Q: A tryptophan sits on a strand at this site, with loops and helices making up much of the rest. The target is an ArsR family transcriptional regulator and the binder is a nanobody, each numbered sequentially along its chain. How do they meet?

Target: MSLDALAQTFKALSEPLRLRIVHLLMQRNSLCVCDLMSILDQGQSTISRHLNYLKQAGLVHHWREGTWMHYALVPEALVPLQAGALQQCLQQLPELAADQEALAAYESTPRQCGRTASA

Starting binder: EVQLVESGGGLVQPGGSLRLSCAASGFTFDLSAMSWVRQAPGKGLEWVADINGFTGDIYYVDSVKGRFTISRDNAKKSLYLQMNSLRAEDTAVYYCARALGFGGPYGKIEHRGQGTLVTVSS

In silico complex, binder last:
């Protein structure tokens, strides 16, 4: 990992909405743009712009499945971030606890894309 | 560089058990989503079980719930599938896979091994 790449990683995470996206992607390992729009109550252009920023920083992969682009975290890029400690910090914040509740509520209804959660 | 090596397959009677193992190397195993997928003769790939790299959450396809258990040992960089109460329809080549996404038709296999054959027959 170069110094420039590490700096870009921290820049990509210095935005609250991008931290919320990363936290959700930790919870389900991948989500599509329509999932994130619904869970975070944000427009498509906003979600796509922030996902592209994360992608350009090397933090997410993407692929097309049907109509929607799907995104997942890149595990190797998260090694310098101590991803376990980051997850623990994020899950304690009220806004991100609310995001987890929104994710659970979203998954209790039919979806156009993404994984249907169920144990 | 990425290597996934499955083992533990074989011939077993209905109702029997097998434990599949997968040795992983060449990637960040601890944070990666890992899956077992299978391919029955003449059929496509079916996701069997997933385990999330960050949370440890587990998904099974409905047909194996209660019979199969996925687990991982991050210290050994190993993935396991304990298969109990095996049925003829479980006959397939089983693959260990590093997956993008979490389970089902929305996941994408990034890498997989060569597979280990499980045959369930009287």
């Amino acid at each position: 990992m170069s110094l420039d790449a590490l700096a870009q990683t921290f820049k990509a995470l210095s935005e609250p909405l991008r931290l919320r996206i990363v936290h959700l992607l930790m919870q389900r390992n991948s989500l599509c743009v329509c999932d994130l729009m619904s869970i975070l109550d944000q427009g498509q252009s906003t979600i796509s712009r922030h996902l592209n920023y994360l992608k350009q920083a090397g933090l997410v992969h993407h692929w097309r499945e049907g109509t929607w682009m799907h995104y997942a975290l890149v595990p190797e890029a998260l090694v310098p971030l101590q991803a376990g400690a980051l997850q623990q910090c994020l899950q304690q914040l009220p806004e991100l606890a609310a995001d987890q509740e929104a994710l659970a509520a979203y998954e209790s209804t039919p979806r156009q894309c993404g994984r249907t959660a169920s144990a | 560089e990425v290597q996934l090596v499955e083992s533990g397959g074989g011939l077993v009677q209905p109702g029997g058990s097998l434990r599949l193992s997968c040795a992983a190397s060449g990637f960040t195993f601890d944070l990666s989503a890992m899956s077992w997928v299978r391919q029955a003769p003449g059929k496509g790939l079916e996701w069997v079980a997933d385990i999330n790299g960050f949370t440890g959450d587990i998904y099974y396809v409905d047909s194996v719930k209660g019979r199969f258990t996925i687990s991982r040992d991050n210290a050994k960089k190993s993935l396991y599938l304990q298969m109990n109460s095996l049925r003829a329809e479980d006959t397939a080549v089983y693959y260990c896979a590093r997956a993008l996404g979490f389970g089902g038709p929305y996941g994408k296999i990034e890498h997989r091994g060569q597979g280990t054959l499980v045959t369930v027959s009287s």

A: That tryptophan, the target's Trp63, touches Leu100 and Lys108 of the binder's CDR3. CDR1 lies along the target's helical stretch from Pro75 to Ala83, while CDR2 reaches target Met26, Gln27 and Arg28. All structures and effects on binding here are computational predictions, not experimental measurements.

Q: What does Y106F do? The binder's Tyr106, in CDR3, touches target His70, Cys113, Gly114 and Arg115.

A: The candidate ranks about level with the start, which remains the incumbent, the best design so far. Phenylalanine keeps only the Arg115 contact, yet the rank holds, so the hydroxyl seems to add little at this stage.

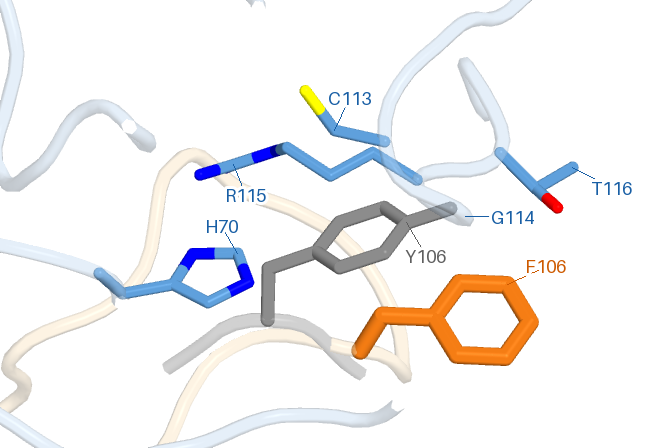
Y106F, with the old side chain in gray, the new one in orange, and target residues including His70 and Arg115 in blue. Only one of the repeated predictions is pictured each time, with dashes for its possible hydrogen bonds; the text goes by what most predictions agree on, which may be fewer bonds.

Q: And S32L, where CDR1's Ser32 grazes target Pro75?

A: It scores below the incumbent. The prediction settles on no reliable pose, so the leucine's contacts and the cause remain uncertain.

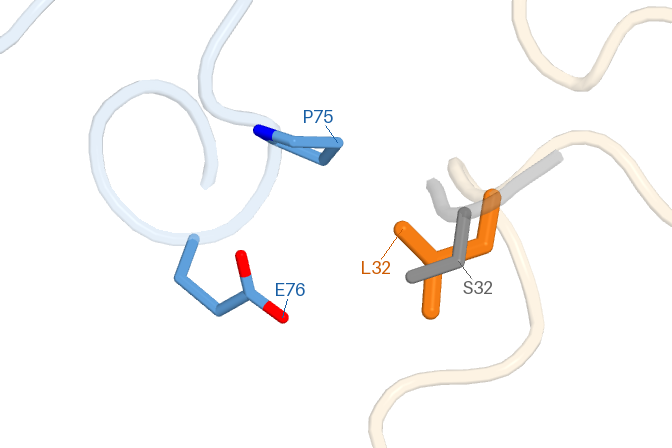
S32L beside target Pro75 and Glu76.

Q: The binder's Leu31, also in CDR1, rests against target Pro75, Leu78, Val79 and Ala83. How does L31I fare?

A: Its rank is essentially unchanged, and leucine stays. Isoleucine touches only Pro75, while binder Thr28 picks up target Val79, perhaps offsetting the loss.

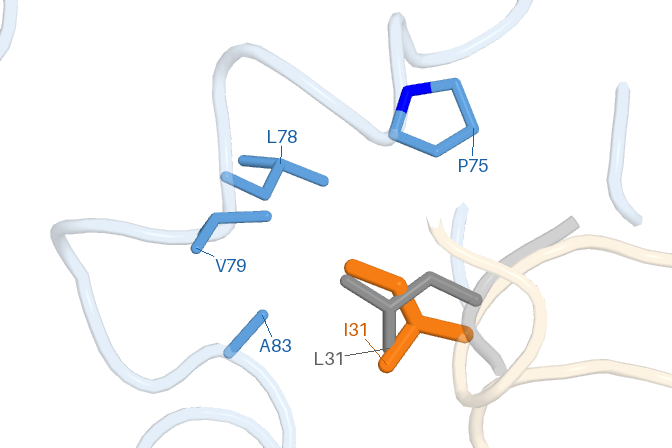
L31I with target Pro75, Leu78, Val79 and Ala83.

Q: What about K108R, at the CDR3 lysine lying against target Trp63?

A: It roughly ties with the incumbent and is not kept. Arginine also lies against Trp63, though binder Tyr106 loses target Gly114. Either long, positive side chain appears to suit the aromatic ring.

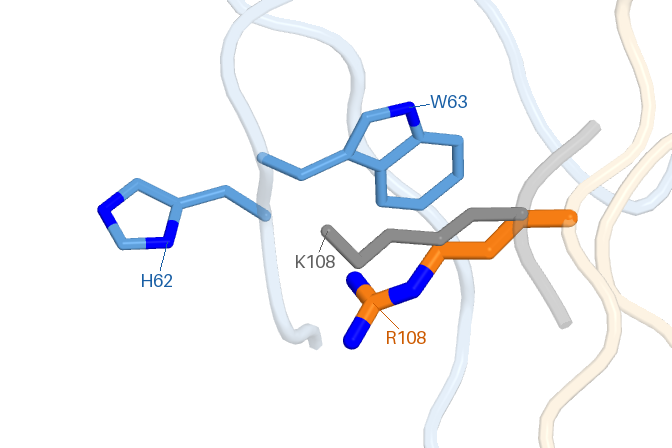
K108R near target His62 and Trp63.

Q: CDR3's Pro105 only brushes target Glu65. What happens with P105Y?

A: This candidate ranks higher and becomes the incumbent. The pose shifts, and the tyrosine meets target Arg111 and Arg115, while binder Leu100 loses target His61 and binder Tyr106 loses target Gly114. An aromatic ring offers arginines a broad surface, which may outweigh those losses.

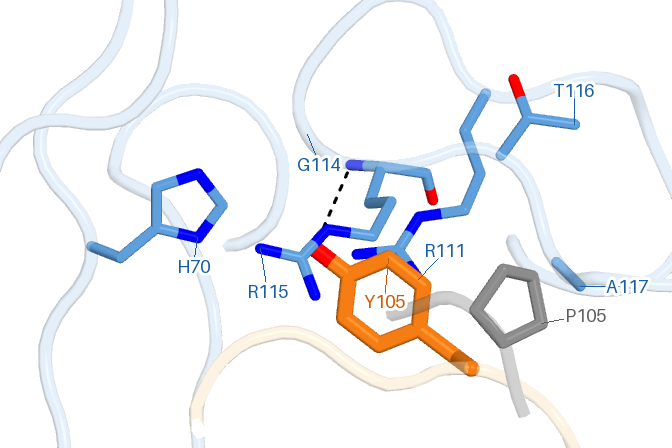
P105Y, with the old binder overlaid on the new pose, near target His70, Arg111 and Arg115.

Q: In CDR1, Thr28 touches target Pro75 and Glu76, with a backbone hydrogen bond to the latter. What does T28P bring?

A: It is expected to enhance affinity and is carried forward. Proline gives up the hydrogen bond but adds target Val79, and its rigid, nonpolar ring plausibly suits this helical patch. Binder Phe54 gains target Gln87, binder Asp57 forms a salt bridge with target Arg28, and binder Leu100 regains target His61. Meanwhile, binder Leu31 loses target Pro75 and Ala83, and binder Asn52 loses a hydrogen bond to target Gln27.

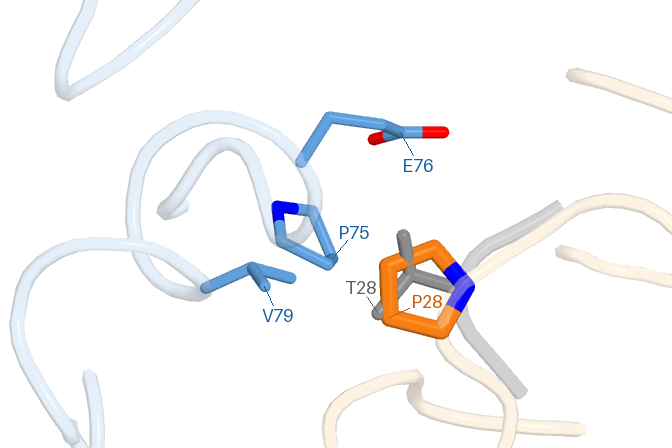
T28P with target Pro75, Glu76 and Val79.

Q: Its neighbour Phe27 makes only glancing contact with target Glu76. How does F27R compare?

A: It ranks lower. Despite its opposite charge, arginine hardly engages Glu76. Among other shifts, binder Asp57 loses its salt bridge to target Arg28. The phenylalanine may help hold CDR1 in shape.

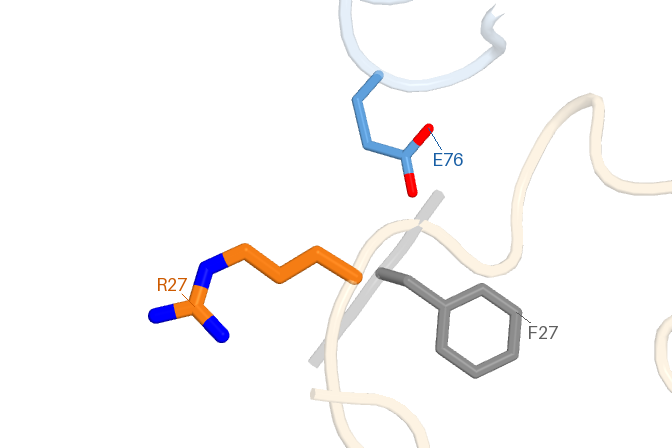
F27R near target Glu76.

Q: What about S32I, at the binder serine that grazes target Pro75?

A: It scores far below the incumbent. Isoleucine does settle against Pro75, and contacts are gained elsewhere, so the contacts alone do not explain the drop.

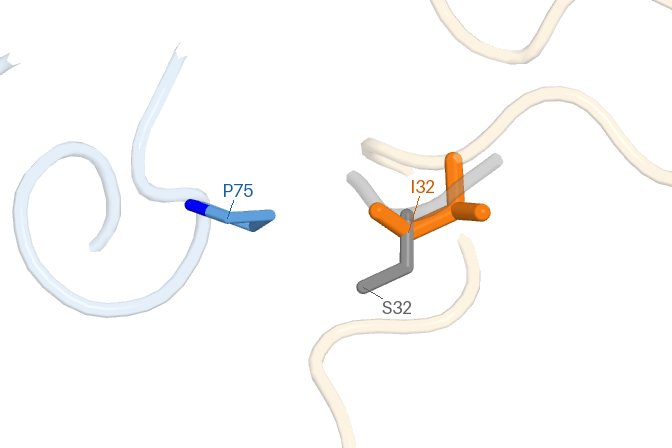
S32I beside target Pro75.

Q: And S32N, with a polar side chain in that same spot?

A: This too ranks far lower. Asparagine rests against target Pro75, as does binder Leu31. Since leucine, isoleucine and asparagine all trail serine, size is a likelier problem than polarity.

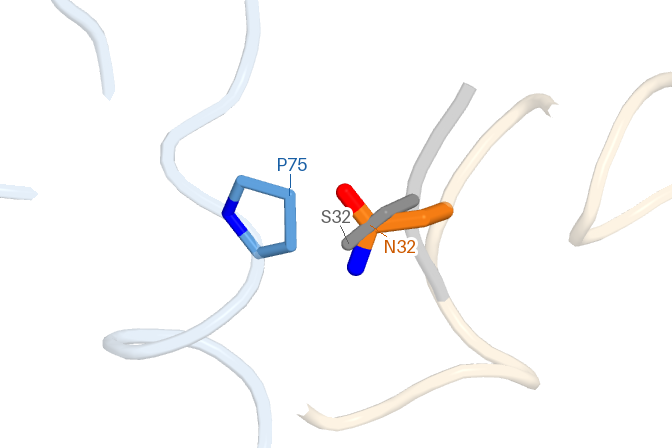
S32N beside target Pro75.

Q: Gly107 in CDR3 has no lasting contact with the target. What comes of G107R?

A: The candidate scores above the incumbent and replaces it. Arginine finds no steady partner either, but binder Asn52 hydrogen-bonds to the backbone of target Gln27, the backbone of binder Gly101 bonds to target Ser30, and binder Tyr105 reaches target Arg28. The benefit looks indirect, possibly because replacing a flexible glycine steadies the loop.

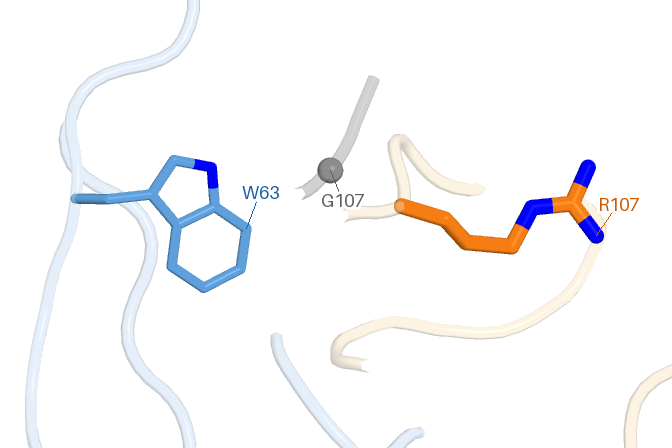
G107R shown with target Trp63.

Q: The binder's Pro28 sits against target Pro75, Glu76 and Val79. What does P28K do?

A: It is expected to reduce affinity sharply, so proline stays. Lysine restores the backbone hydrogen bond to Glu76 and keeps Val79, but loses Pro75. Binder Phe54 also loses target Gln87, and binder Leu100 loses target His61. Threonine and lysine both make that bond and both trail proline, suggesting that loop shape matters more.

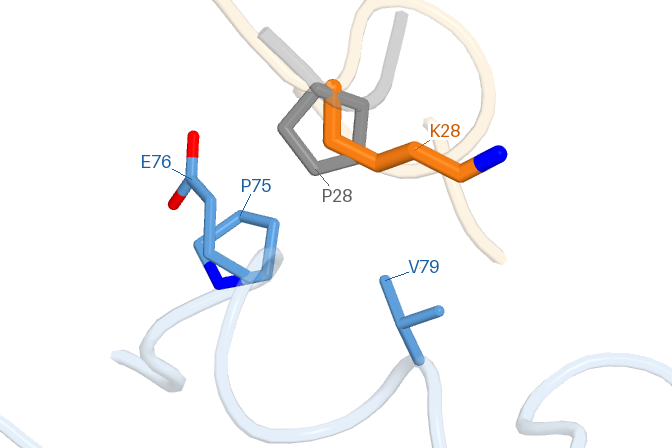
P28K with target Pro75, Glu76 and Val79.

Q: In the incumbent, binder Tyr105 touches the target's Arg28, Leu31, Asp35 and Arg115 and hydrogen-bonds to its Glu107. How does Y105G fare?

A: It ranks lower. Glycine only skims target Arg115 and Thr116, and the backbone hydrogen bond between binder Gly104 and target Thr116 disappears. Binder Tyr106 gains a hydrogen bond to target Trp63, but such rearrangements apparently cannot replace the ring.

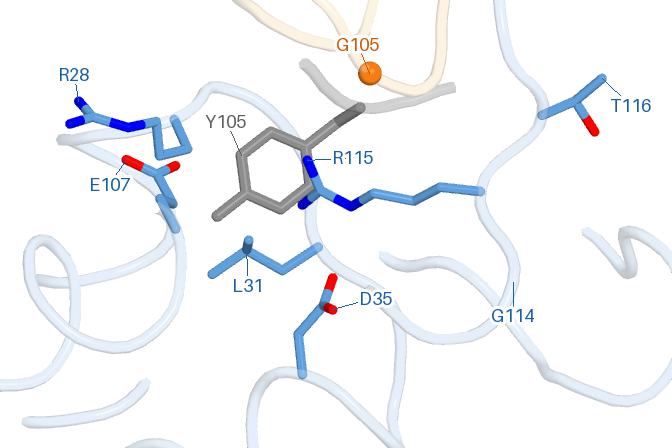
Y105G among target residues including Arg28, Asp35, Glu107 and Arg115.

Q: CDR3's Gly101 hydrogen-bonds through its backbone to target Asn29 and Ser30. What about G101L?

A: That candidate scores far below the incumbent. Leucine reaches target Trp63, but those bonds are gone, as are binder Gly104's bond to target Thr116 and binder Tyr105's contacts with target Arg28 and Leu31. Having no side chain probably lets glycine bring the backbone close.

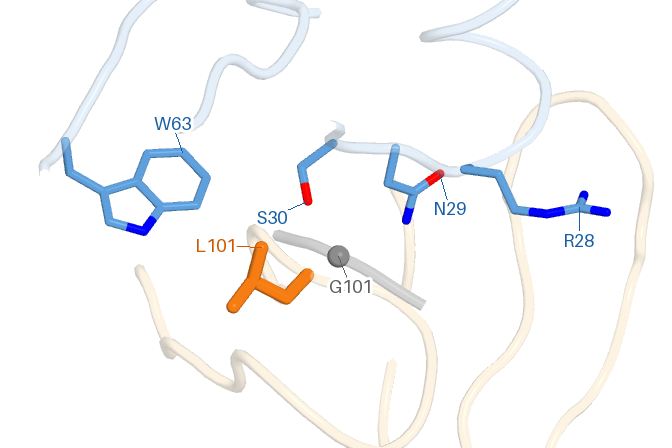
G101L with target Arg28, Asn29, Ser30 and Trp63.

Q: In CDR2, Thr55 rests on target Gln27. What follows from T55L?

A: The mutation is expected to reduce affinity greatly. Leucine contacts target Gln87 instead, binder Asn52 loses its hydrogen bond to target Asn29, and CDR3 loses contacts too. A small polar residue may fit this polar edge better than a bulky hydrophobic one.

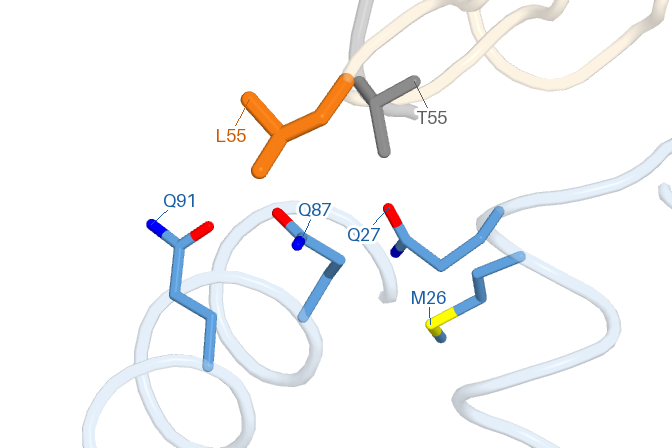
T55L with target Met26, Gln27, Gln87 and Gln91.

Q: And D57K, where CDR2's Asp57 forms a salt bridge with target Arg28?

A: It ranks lower. Lysine still touches Arg28, but now places positive charge beside positive charge, so repulsion in place of attraction is the likely cost.

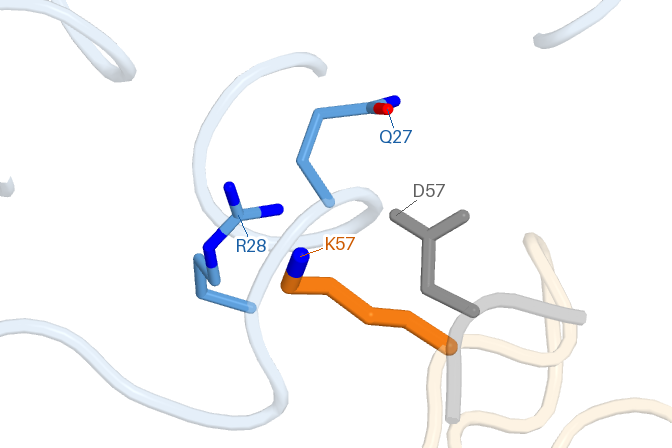
D57K near target Gln27 and Arg28.

Q: Y105P restores the starting proline where binder Tyr105 spans target Arg28, Leu31, Asp35, Glu107 and Arg115. How does it compare?

A: It scores below the incumbent. Proline holds no consistent contact, and backbone hydrogen bonds from binder Gly104 and Tyr106 to target Thr116 and Gly114, respectively, are lost. With both flexible glycine and rigid proline trailing, tyrosine's advantage probably lies in its side chain.

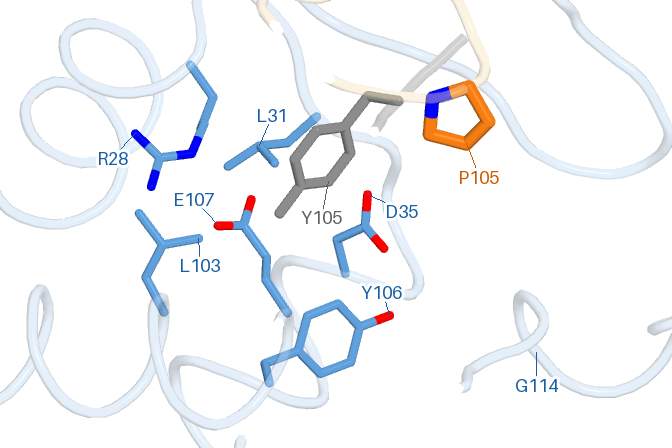
Y105P among target residues including Arg28, Leu31, Asp35 and Glu107.

Q: Which design ranks highest overall?

A: The one carrying T28P+P105Y+G107R. It ranks far higher than the start, and its interface is predicted with confidence.

Final binder: EVQLVESGGGLVQPGGSLRLSCAASGFPFDLSAMSWVRQAPGKGLEWVADINGFTGDIYYVDSVKGRFTISRDNAKKSLYLQMNSLRAEDTAVYYCARALGFGGYYRKIEHRGQGTLVTVSS

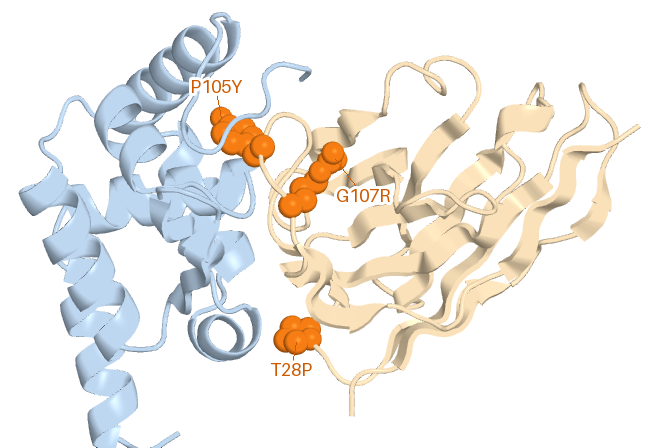
The whole final complex, with the target in pale blue, the binder in pale orange and the side chains changed by T28P+P105Y+G107R as orange spheres.

Q: What does this target want from a binder?

A: The predictions favor nonpolar side chains against the target's helical patch around Leu78 and Val79, supplied by binder Pro28, Leu31 and Phe54. They also favor complementary charges, with binder Asp57 facing target Arg28 and binder Arg98 facing target Glu76. Target Trp63 takes binder Leu100 and a long positive residue at 108. The roles of Phe54, Arg98 and Leu100 rest on modelled contacts alone.

Elsewhere in CDR3, the predictions favor glycine at 101 for backbone hydrogen bonding, tyrosine at 105 for packing and a polar bond, an aromatic ring at 106, and arginine over glycine at 107. On the binder, they argue against enlarging Ser32, placing leucine at 55 or 101, putting positive charge at 27, 28 or 57, and removing the aromatic ring at 105.